# Mutating a Minibinder Against a Psychroflexus Rhodanese Domain-Containing Protein

The target was a rhodanese domain-containing protein from Psychroflexus.

Target sequence: MEILKNKILKPFVNISIASFLLVSCNFGNSQIEIVTSDEMEYLILADSVQLIDVRSFEDFQNKHIKGAQSIVFDSDFEENIQLLDKTKPVAVYCRTGRRSKECSQILKDQGFTKIYELKGGLEKWEYQDLLIESNTDVEN

Starting binder: SAEILAQLDMYARKKAQARADFMALRAEIKQLRRQGRITEQEEEELLRFLLDAYHGYQMQASRIMERLREQLAQQ

A model of the two together, with the target as the first chain:
């Protein structure tokens, strides 16, 4: 275990000492928190969030983040989010991040205790290996 | 400005390398589990340890790059 842990750490220790001190607190205390691609990737890989895609179902089918649930931001949104566990964090994204603010406010008003918004939406998502694409199946 | 742009490029390359190293180390841990050389509990511990180390590195690099972009914008 110790030998393996040392092997794991080796690639990740060569950053400046000043930058090392800046990593101590990554997430704030606010009920709604805007997060970067790096922060959202962590939340997804750690299995720490209920990830929702609030874009149209067609956009979801074409391309979405792995593990996302499709919960479209439409007239049924408030009803459909009741299927989520309100005691667990929810991460929300849309195409550009603009509509996610409205979705986050509704989630907060409906009693969700921690909400993460993806900054810049799917358009600014940095991790292509976490994208699910199926537009080849939509041809015709 | 040329110096700031060079530093942005350097940190972008560091982030890309760190992600490649993360993917390779994750695959190695999963292989040890398939070979029966570590237990399921040991795999979970190592994968969590790897994720935390990788994420700390990526966050730090991203914060440096953001400050460099701010410096560039002030020029």
């Amino acid at each position: 275990m110790e030998i393996l842990k040392n092997k794991i750490l080796k690639p990740f220790v060569n950053i400046s000492i000043a930058s090392f001190l800046l990593v101590s607190c990554n997430f704030g205390n606010s009920q709604i928190e805007i997060v970067t691609s790096d922060e959202m990737e962590y939340l997804i890989l750690a299995d720490s969030v209920q990830l929702i895609d609030v874009r149209s179902f067609e956009d979801f089918q074409n391309k979405h983040i792995k593990g996302a649930q499709s919960i479209v931001f439409d007239s049924d949104f408030e009803e459909n989010i009741q299927l989520l566990d309100k005691t667990k964090p929810v991460a929300v994204y849309c195409r550009t991040g603009r509509r996610s603010k409205e979705c986050s406010q509704i989630l907060k008003d409906q009693g969700f205790t921690k909400i993460y918004e993806l900054k810049g939406g799917l358009e600014k998502w940095e991790y292509q290996d976490l994208l699910i694409e199926s537009n080849t199946d939509v041809e015709n | 400005s040329a110096e700031i742009l060079a530093q942005l490029d350097m940190y972008a390359r560091k982030k890309a390398q760190a992600r490649a190293d993360f993917m390779a180390l994750r695959a190695e841990i999963k292989q040890l589990r398939r070979q029966g050389r570590i237990t399921e509990q040991e795999e979970e511990e190592l994968l969590r340890f790897l994720l935390d180390a990788y994420h700390g590195y990526q966050m730090q690099a991203s914060r440096i790059m953001e400050r460099l972009r701010e410096q560039l914008a002030q020029q």

Every structure here was predicted, and every verdict on binding was computed from those structures rather than measured.

## K15S, L25H, E42K and Q60R

The mutant combining K15S, L25H, E42K and Q60R ranked worse than the starting design, which remained the baseline. On the binder's first helix, Lys15 had formed salt bridges with target Asp38 and Glu126, and Leu25 had rested against target Lys7 and Phe12. On its second helix, Glu42 had touched target Met1, and Gln60 target Ile15. The mutant could not be placed reliably on the target, and no single mutation could be blamed.

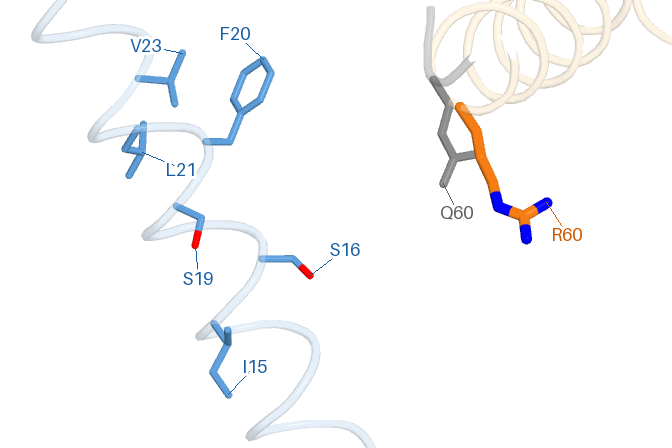
Q60R near target Ile15, Ser19 and Val23, with the old side chain gray, the new one orange and target residues blue, as in all close-ups. Here and below, any dashes link polar atoms that lie close in one sampled model; the text follows the consensus of the predictions, so the two can differ.

## L32A, L50N, H55F and G56D

Together, L32A, L50N, H55F and G56D had a positive predicted effect, and this mutant became the baseline. On the second helix, Phe55 kept the histidine's contact with target Tyr42 and also reached Asp38 and Glu39. Nearby, Asn50 held on to target Ile8 but gave up the leucine's contact with Phe12, while Asp56, like the glycine before it, only grazed target Val23. On the first helix, Ala32 largely withdrew from target Leu4, which binder Glu28 now touched. The broader packing of Phe55 was a plausible source of the gain, although the mutations were not separated.

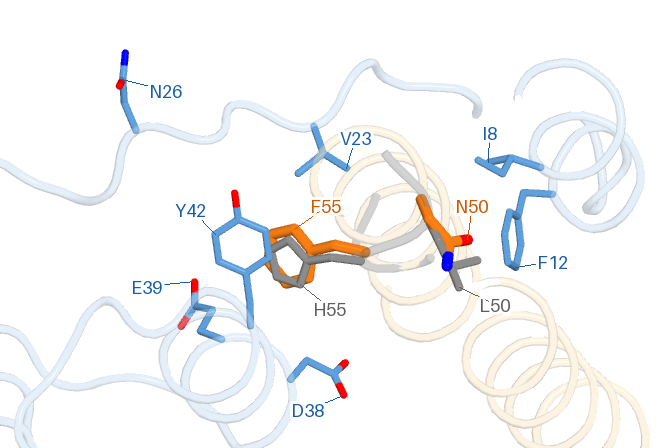
H55F and L50N, with target Ile8, Phe12, Asp38, Glu39 and Tyr42.

## L51D

L51D made the binder less likely to bind, by the model, and was discarded. Leu51, on the second helix, had nestled against target Tyr42, Leu45 and Ala46. Aspartate reached only Tyr42, and the hydrogen bonds from binder Arg48 and Asp52 to that tyrosine disappeared. New contacts made by binder Arg19 and Phe22 did not compensate. A short, charged side chain was probably a poor match for so nonpolar a patch.

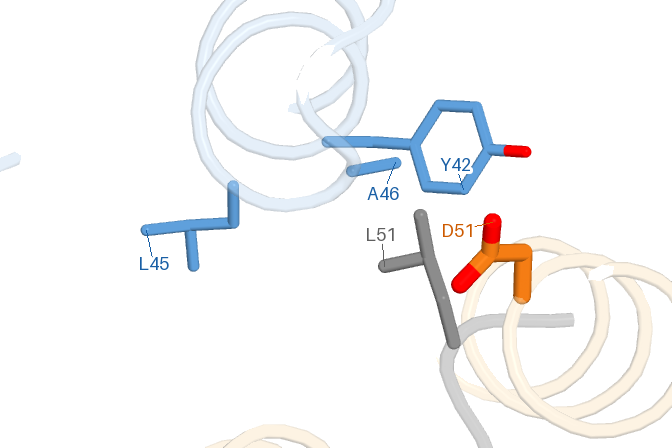
L51D beside target Tyr42, Leu45 and Ala46.

## E45D

With E45D the ranking was essentially unchanged, so the baseline stood. Glu45, on the second helix, had lain against target Met1, whereas aspartate, with the same charge and one methylene less, scarcely reached it. This contact with the tip of the target chain apparently contributed little.

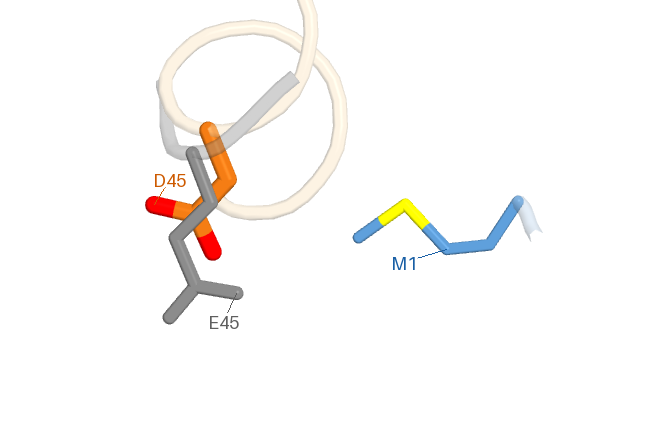
E45D next to target Met1.

## L51Y

The L51Y mutant scored far below the baseline and was set aside. Where binder Leu51 had fitted against target Tyr42, Leu45 and Ala46, tyrosine left the model without a dependable binding arrangement. Its long, rigid ring and polar hydroxyl may have been too much for the space. Taken with L51D, this suggested that the site selected for shape as well as hydrophobicity.

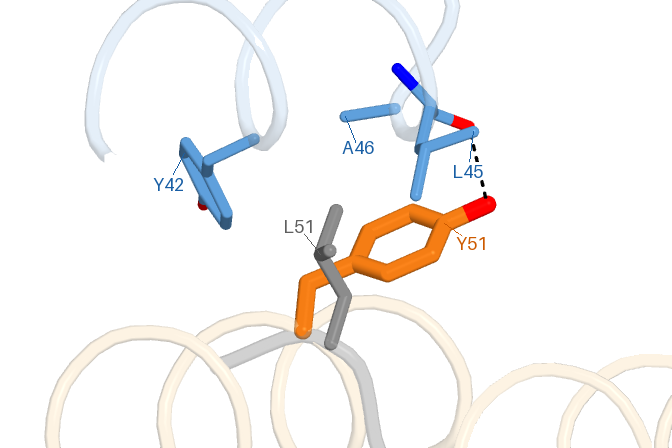
L51Y with target Tyr42, Leu45 and Ala46.

## D21G

The predicted effect of D21G was negative, and the baseline kept its aspartate. Asp21, on the first helix, had leaned on target Pro11, but glycine made no lasting contact. The binder shifted, separating its Tyr11, Ala18 and Glu28 from target Ile15, Phe12 and Leu4, respectively. Glycine has no side chain to pack and tends to loosen helices, and either property could have contributed.

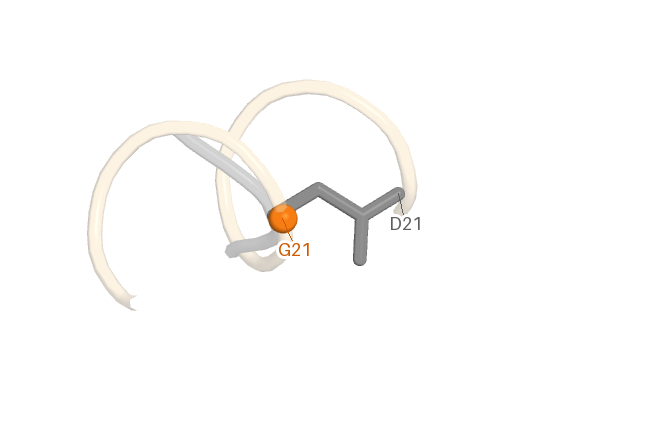
D21G, with the old binder laid onto the new pose and no target residue close enough to be drawn.

## D52K

D52K was inferior by the score and was not retained. Asp52, on the second helix, had made a hydrogen bond to target Tyr42. Lysine merely lay against the tyrosine, and binder Arg48 lost its own hydrogen bond to that residue. A carboxylate is a good acceptor for a tyrosine hydroxyl, and this one may also have helped position Arg48, a helical turn away. Lysine could fill neither role.

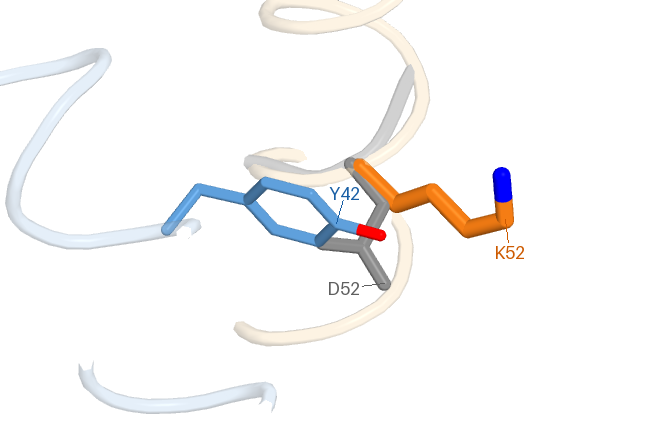
D52K beside target Tyr42, with the old binder laid onto the new pose.

## K15E, F22W, L46I and D52H

Combining K15E, F22W, L46I and D52H left the binder far less likely to bind, by the model, and all were dropped. The mutations replaced the partners of target Asp38 (binder Lys15), Leu45 (binder Phe22), Met1 and Leu4 (binder Leu46), and Tyr42 (binder Asp52). No trustworthy complex emerged. Glutamate facing Asp38 could have turned attraction into repulsion, but the other changes might have mattered too.

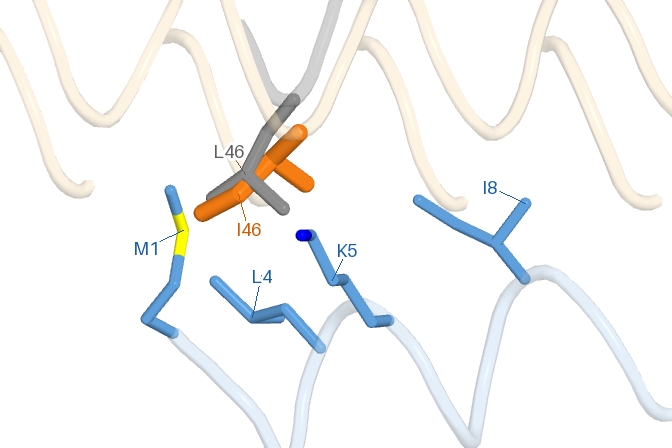
L46I near target Met1, Leu4, Lys5 and Ile8, with the mutant laid onto the earlier design's pose.

## F49M

F49M scored about level with the baseline and was not adopted. Phe49, on the second helix, had covered target Lys5, Ile8 and Leu9. Methionine retained only Lys5, which also gained a salt bridge with binder Glu45. Either the new ion pair offset the lost packing, or the aromatic ring had been less important than its contacts implied.

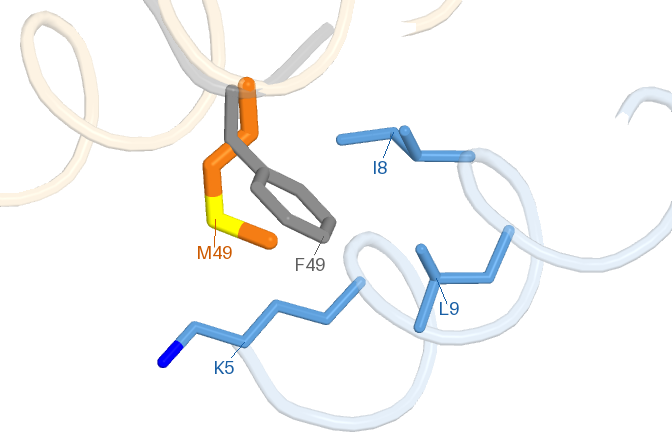
F49M against target Lys5, Ile8 and Leu9.

## L25R

The predicted effect of L25R was roughly neutral, leaving the baseline in place. Leu25, on the first helix, had touched target Lys7 and Ile8. Arginine lay against target Pro11 and Phe12 instead, in a shifted complex. Binder Leu46 gained target Leu9, while binder Tyr11, Asp21 and Glu28 each lost packing. The long aliphatic stem of arginine can stand in for a hydrophobic side chain, which may explain why the exchange cost so little.

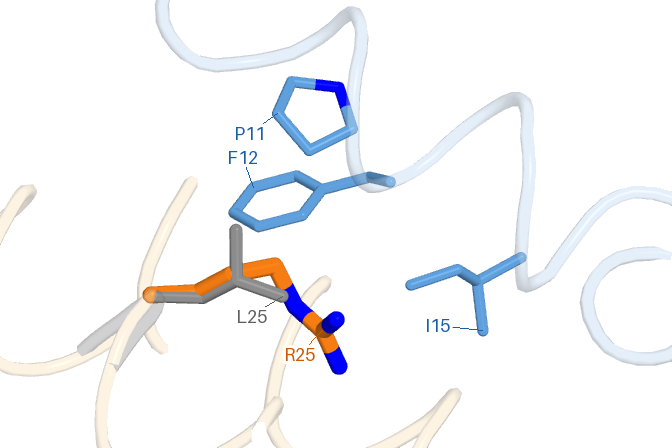
L25R near target Pro11, Phe12 and Ile15, with the old binder laid onto the new pose.

## N50W

N50W ranked worse, so asparagine stayed. Binder Asn50 had contacted target Ile8, and tryptophan spanned both Ile8 and Leu45. Binder Phe22 and Tyr54 also found new partners, but binder Tyr11, Ala18 and Asp21 came away from target Ile15, Phe12 and Pro11. The bulky indole seemed to have bought local packing at the expense of the first helix's fit.

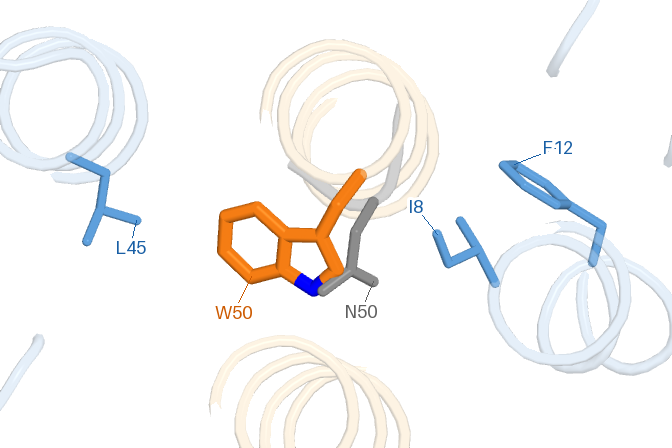
N50W among target Ile8, Phe12 and Leu45.

## A32V

A32V ranked neither clearly better nor worse, and the baseline was kept. Valine restored the first-helix contact with target Leu4 that alanine had nearly lost, and elsewhere binder Phe55 reached target Phe27. Extra hydrophobic contact at this edge of the interface evidently brought little reward.

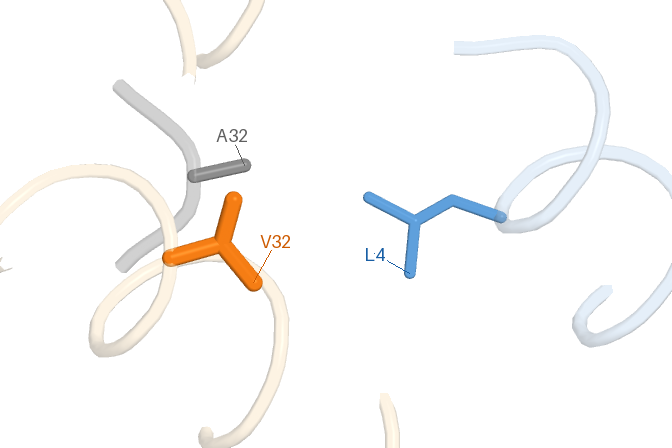
A32V next to target Leu4.

## K15D

The K15D mutant was far inferior by the score and was rejected. Binder Lys15 had paired with target Asp38, and with aspartate in its place the model found no convincing way to seat the binder. The mutation removed a salt bridge and put a negative charge near the acidic Asp38 and Glu126 of the target. Since it acted alone, it suggested that losing Lys15 had also hurt the mutants carrying serine or glutamate there.

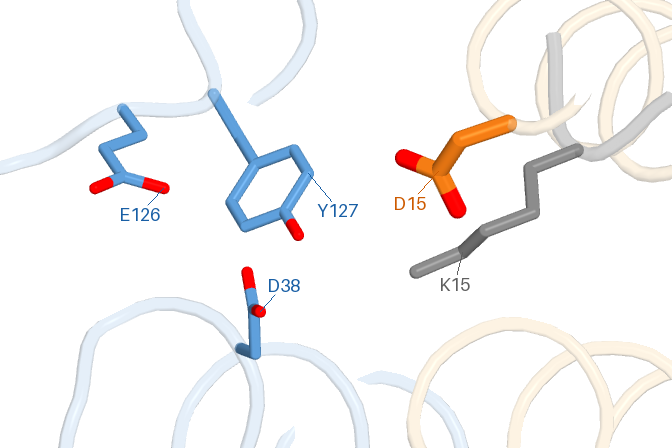
K15D facing target Asp38, Glu126 and Tyr127.

## Q58M

Q58M scored far above the baseline and replaced it. On the second helix, glutamine and methionine alike only brushed target Asp38 and Tyr127. Elsewhere, binder Phe55 gained target Asn26 and Phe27, while binder Tyr11, Ala18 and Asp21 lost their packing. These contacts did not explain so large a gain, especially as the same losses had accompanied N50W. Methionine may have improved the packing between the binder's own helices, but that remained conjecture.

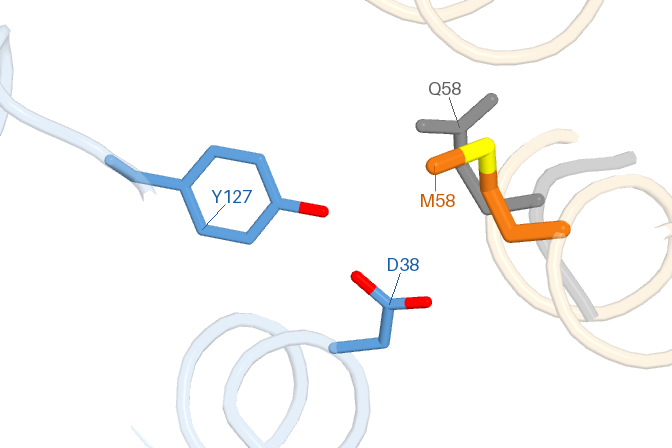
Q58M near target Asp38 and Tyr127.

## M23Y

With M23Y the binder was more likely to bind, by the model, and the mutation joined Q58M in the baseline. Met23, on the first helix, had made only glancing contact with target Glu41, Leu45 and Asp129. Tyrosine formed a hydrogen bond with Glu41, and binder Ala18 and Asp21 returned to target Phe12 and Pro11. A hydroxyl held out on a rigid ring probably suited this acidic surface better than methionine's thioether.

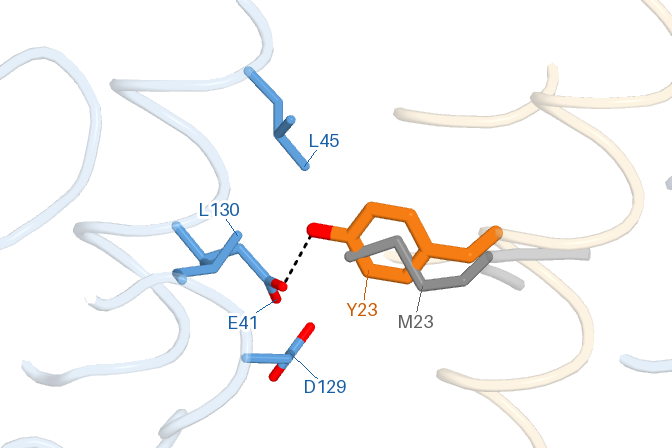
M23Y with target Glu41, Leu45, Asp129 and Leu130.

## L51T

L51T had a strongly negative predicted effect and was not carried forward. Like aspartate earlier, threonine at binder position 51 kept target Tyr42 but lost Leu45 and Ala46. Threonine is uncharged, so charge could not be the whole problem at this site. With shorter polar residues and a larger aromatic one all disfavored, the likeliest reading was that the patch needed leucine's particular reach and nonpolar shape.

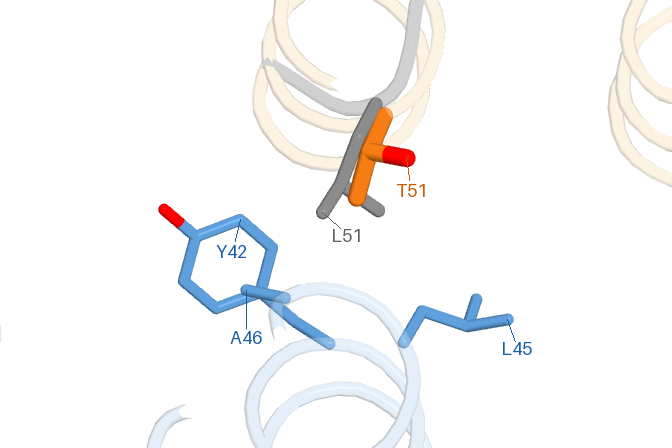
L51T beside target Tyr42, Leu45 and Ala46.

## R19L, F22I, Y23Q and R26Y

The mutant carrying R19L, F22I, Y23Q and R26Y ranked far worse, and the baseline was unchanged. All the mutations lay on the first helix. Binder Arg19 had formed salt bridges with target Glu41 and Asp129 and rested on Tyr127, while binder Tyr23 had hydrogen-bonded to Glu41. Binder Phe22 had pressed against target Leu45, which binder Arg26 only skimmed. The mutant had no well-defined placement. Removing these polar partners from an acidic patch was a plausible cause, though no mutation was tested alone.

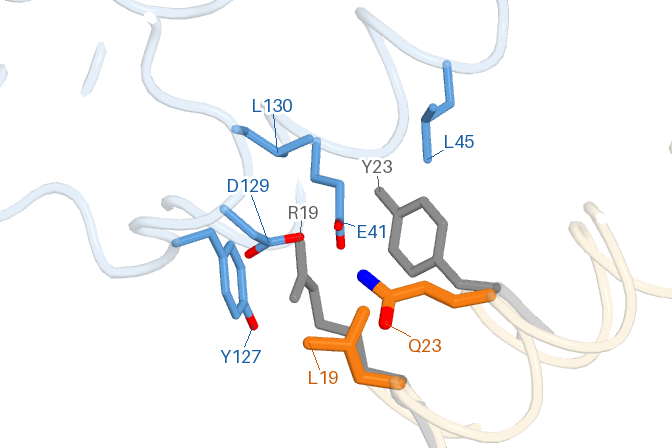
R19L and Y23Q near target Glu41, Tyr127 and Asp129, with the mutant laid onto the earlier design's pose.

## F55A

F55A scored below the baseline, which kept its phenylalanine. Binder Phe55 had stretched across target Phe27, Glu39 and Tyr42. Alanine touched only Tyr42, and binder Met59 lost target Asp38. The result supported the value of a broad ring here, though it did not prove that H55F had driven the earlier gain.

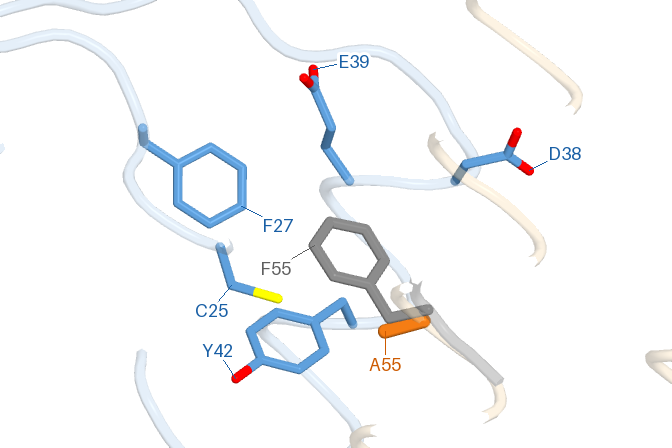
F55A with target Phe27, Asp38, Glu39 and Tyr42.

## The final design

The best design carried M23Y, L32A, L50N, H55F, G56D and Q58M. It ranked far better than the starting binder, and its interface was predicted with confidence.

Final binder: SAEILAQLDMYARKKAQARADFYALRAEIKQARRQGRITEQEEEELLRFNLDAYFDYMMQASRIMERLREQLAQQ

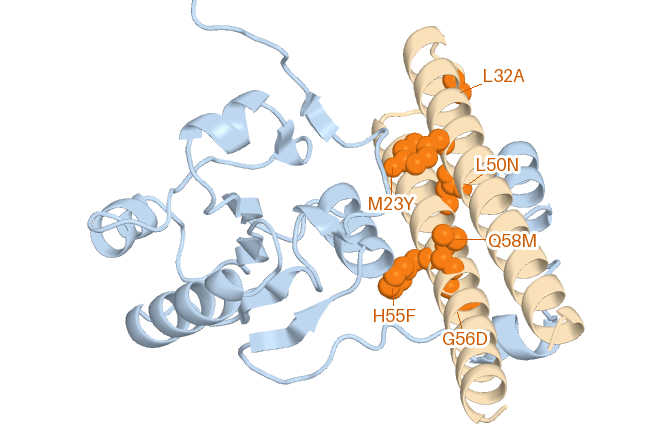
The whole final complex, with the target pale blue, the binder pale orange and the side chains that differ from the start as orange spheres.

## What this target wants from a binder

The predictions favored positive charges and hydrogen-bond donors opposite the target's acidic residues: binder Lys15 for Asp38, Tyr23 for Glu41 and, on less direct evidence, Arg19 for Glu41 and Asp129. Around target Tyr42 they favored leucine at binder position 51 to cover Leu45 and Ala46, aspartate at 52 to make a hydrogen bond, and phenylalanine at 55 to extend toward Phe27. Methionine at binder position 58 was strongly preferred to glutamine, for reasons the contacts left unclear.

Along the target's N-terminal stretch, binder positions 25, 32, 45 and 49 tolerated the single substitutions tried. Binder Ala53, Tyr54 and Tyr57 gathered around target Phe12, but their importance went untested.

The predictions argued against an acid at binder position 15, glycine at 21, tryptophan at 50, lysine at 52, alanine at 55, and short polar residues or tyrosine at 51. Overall, they rewarded matched charge and shape more consistently than added contact.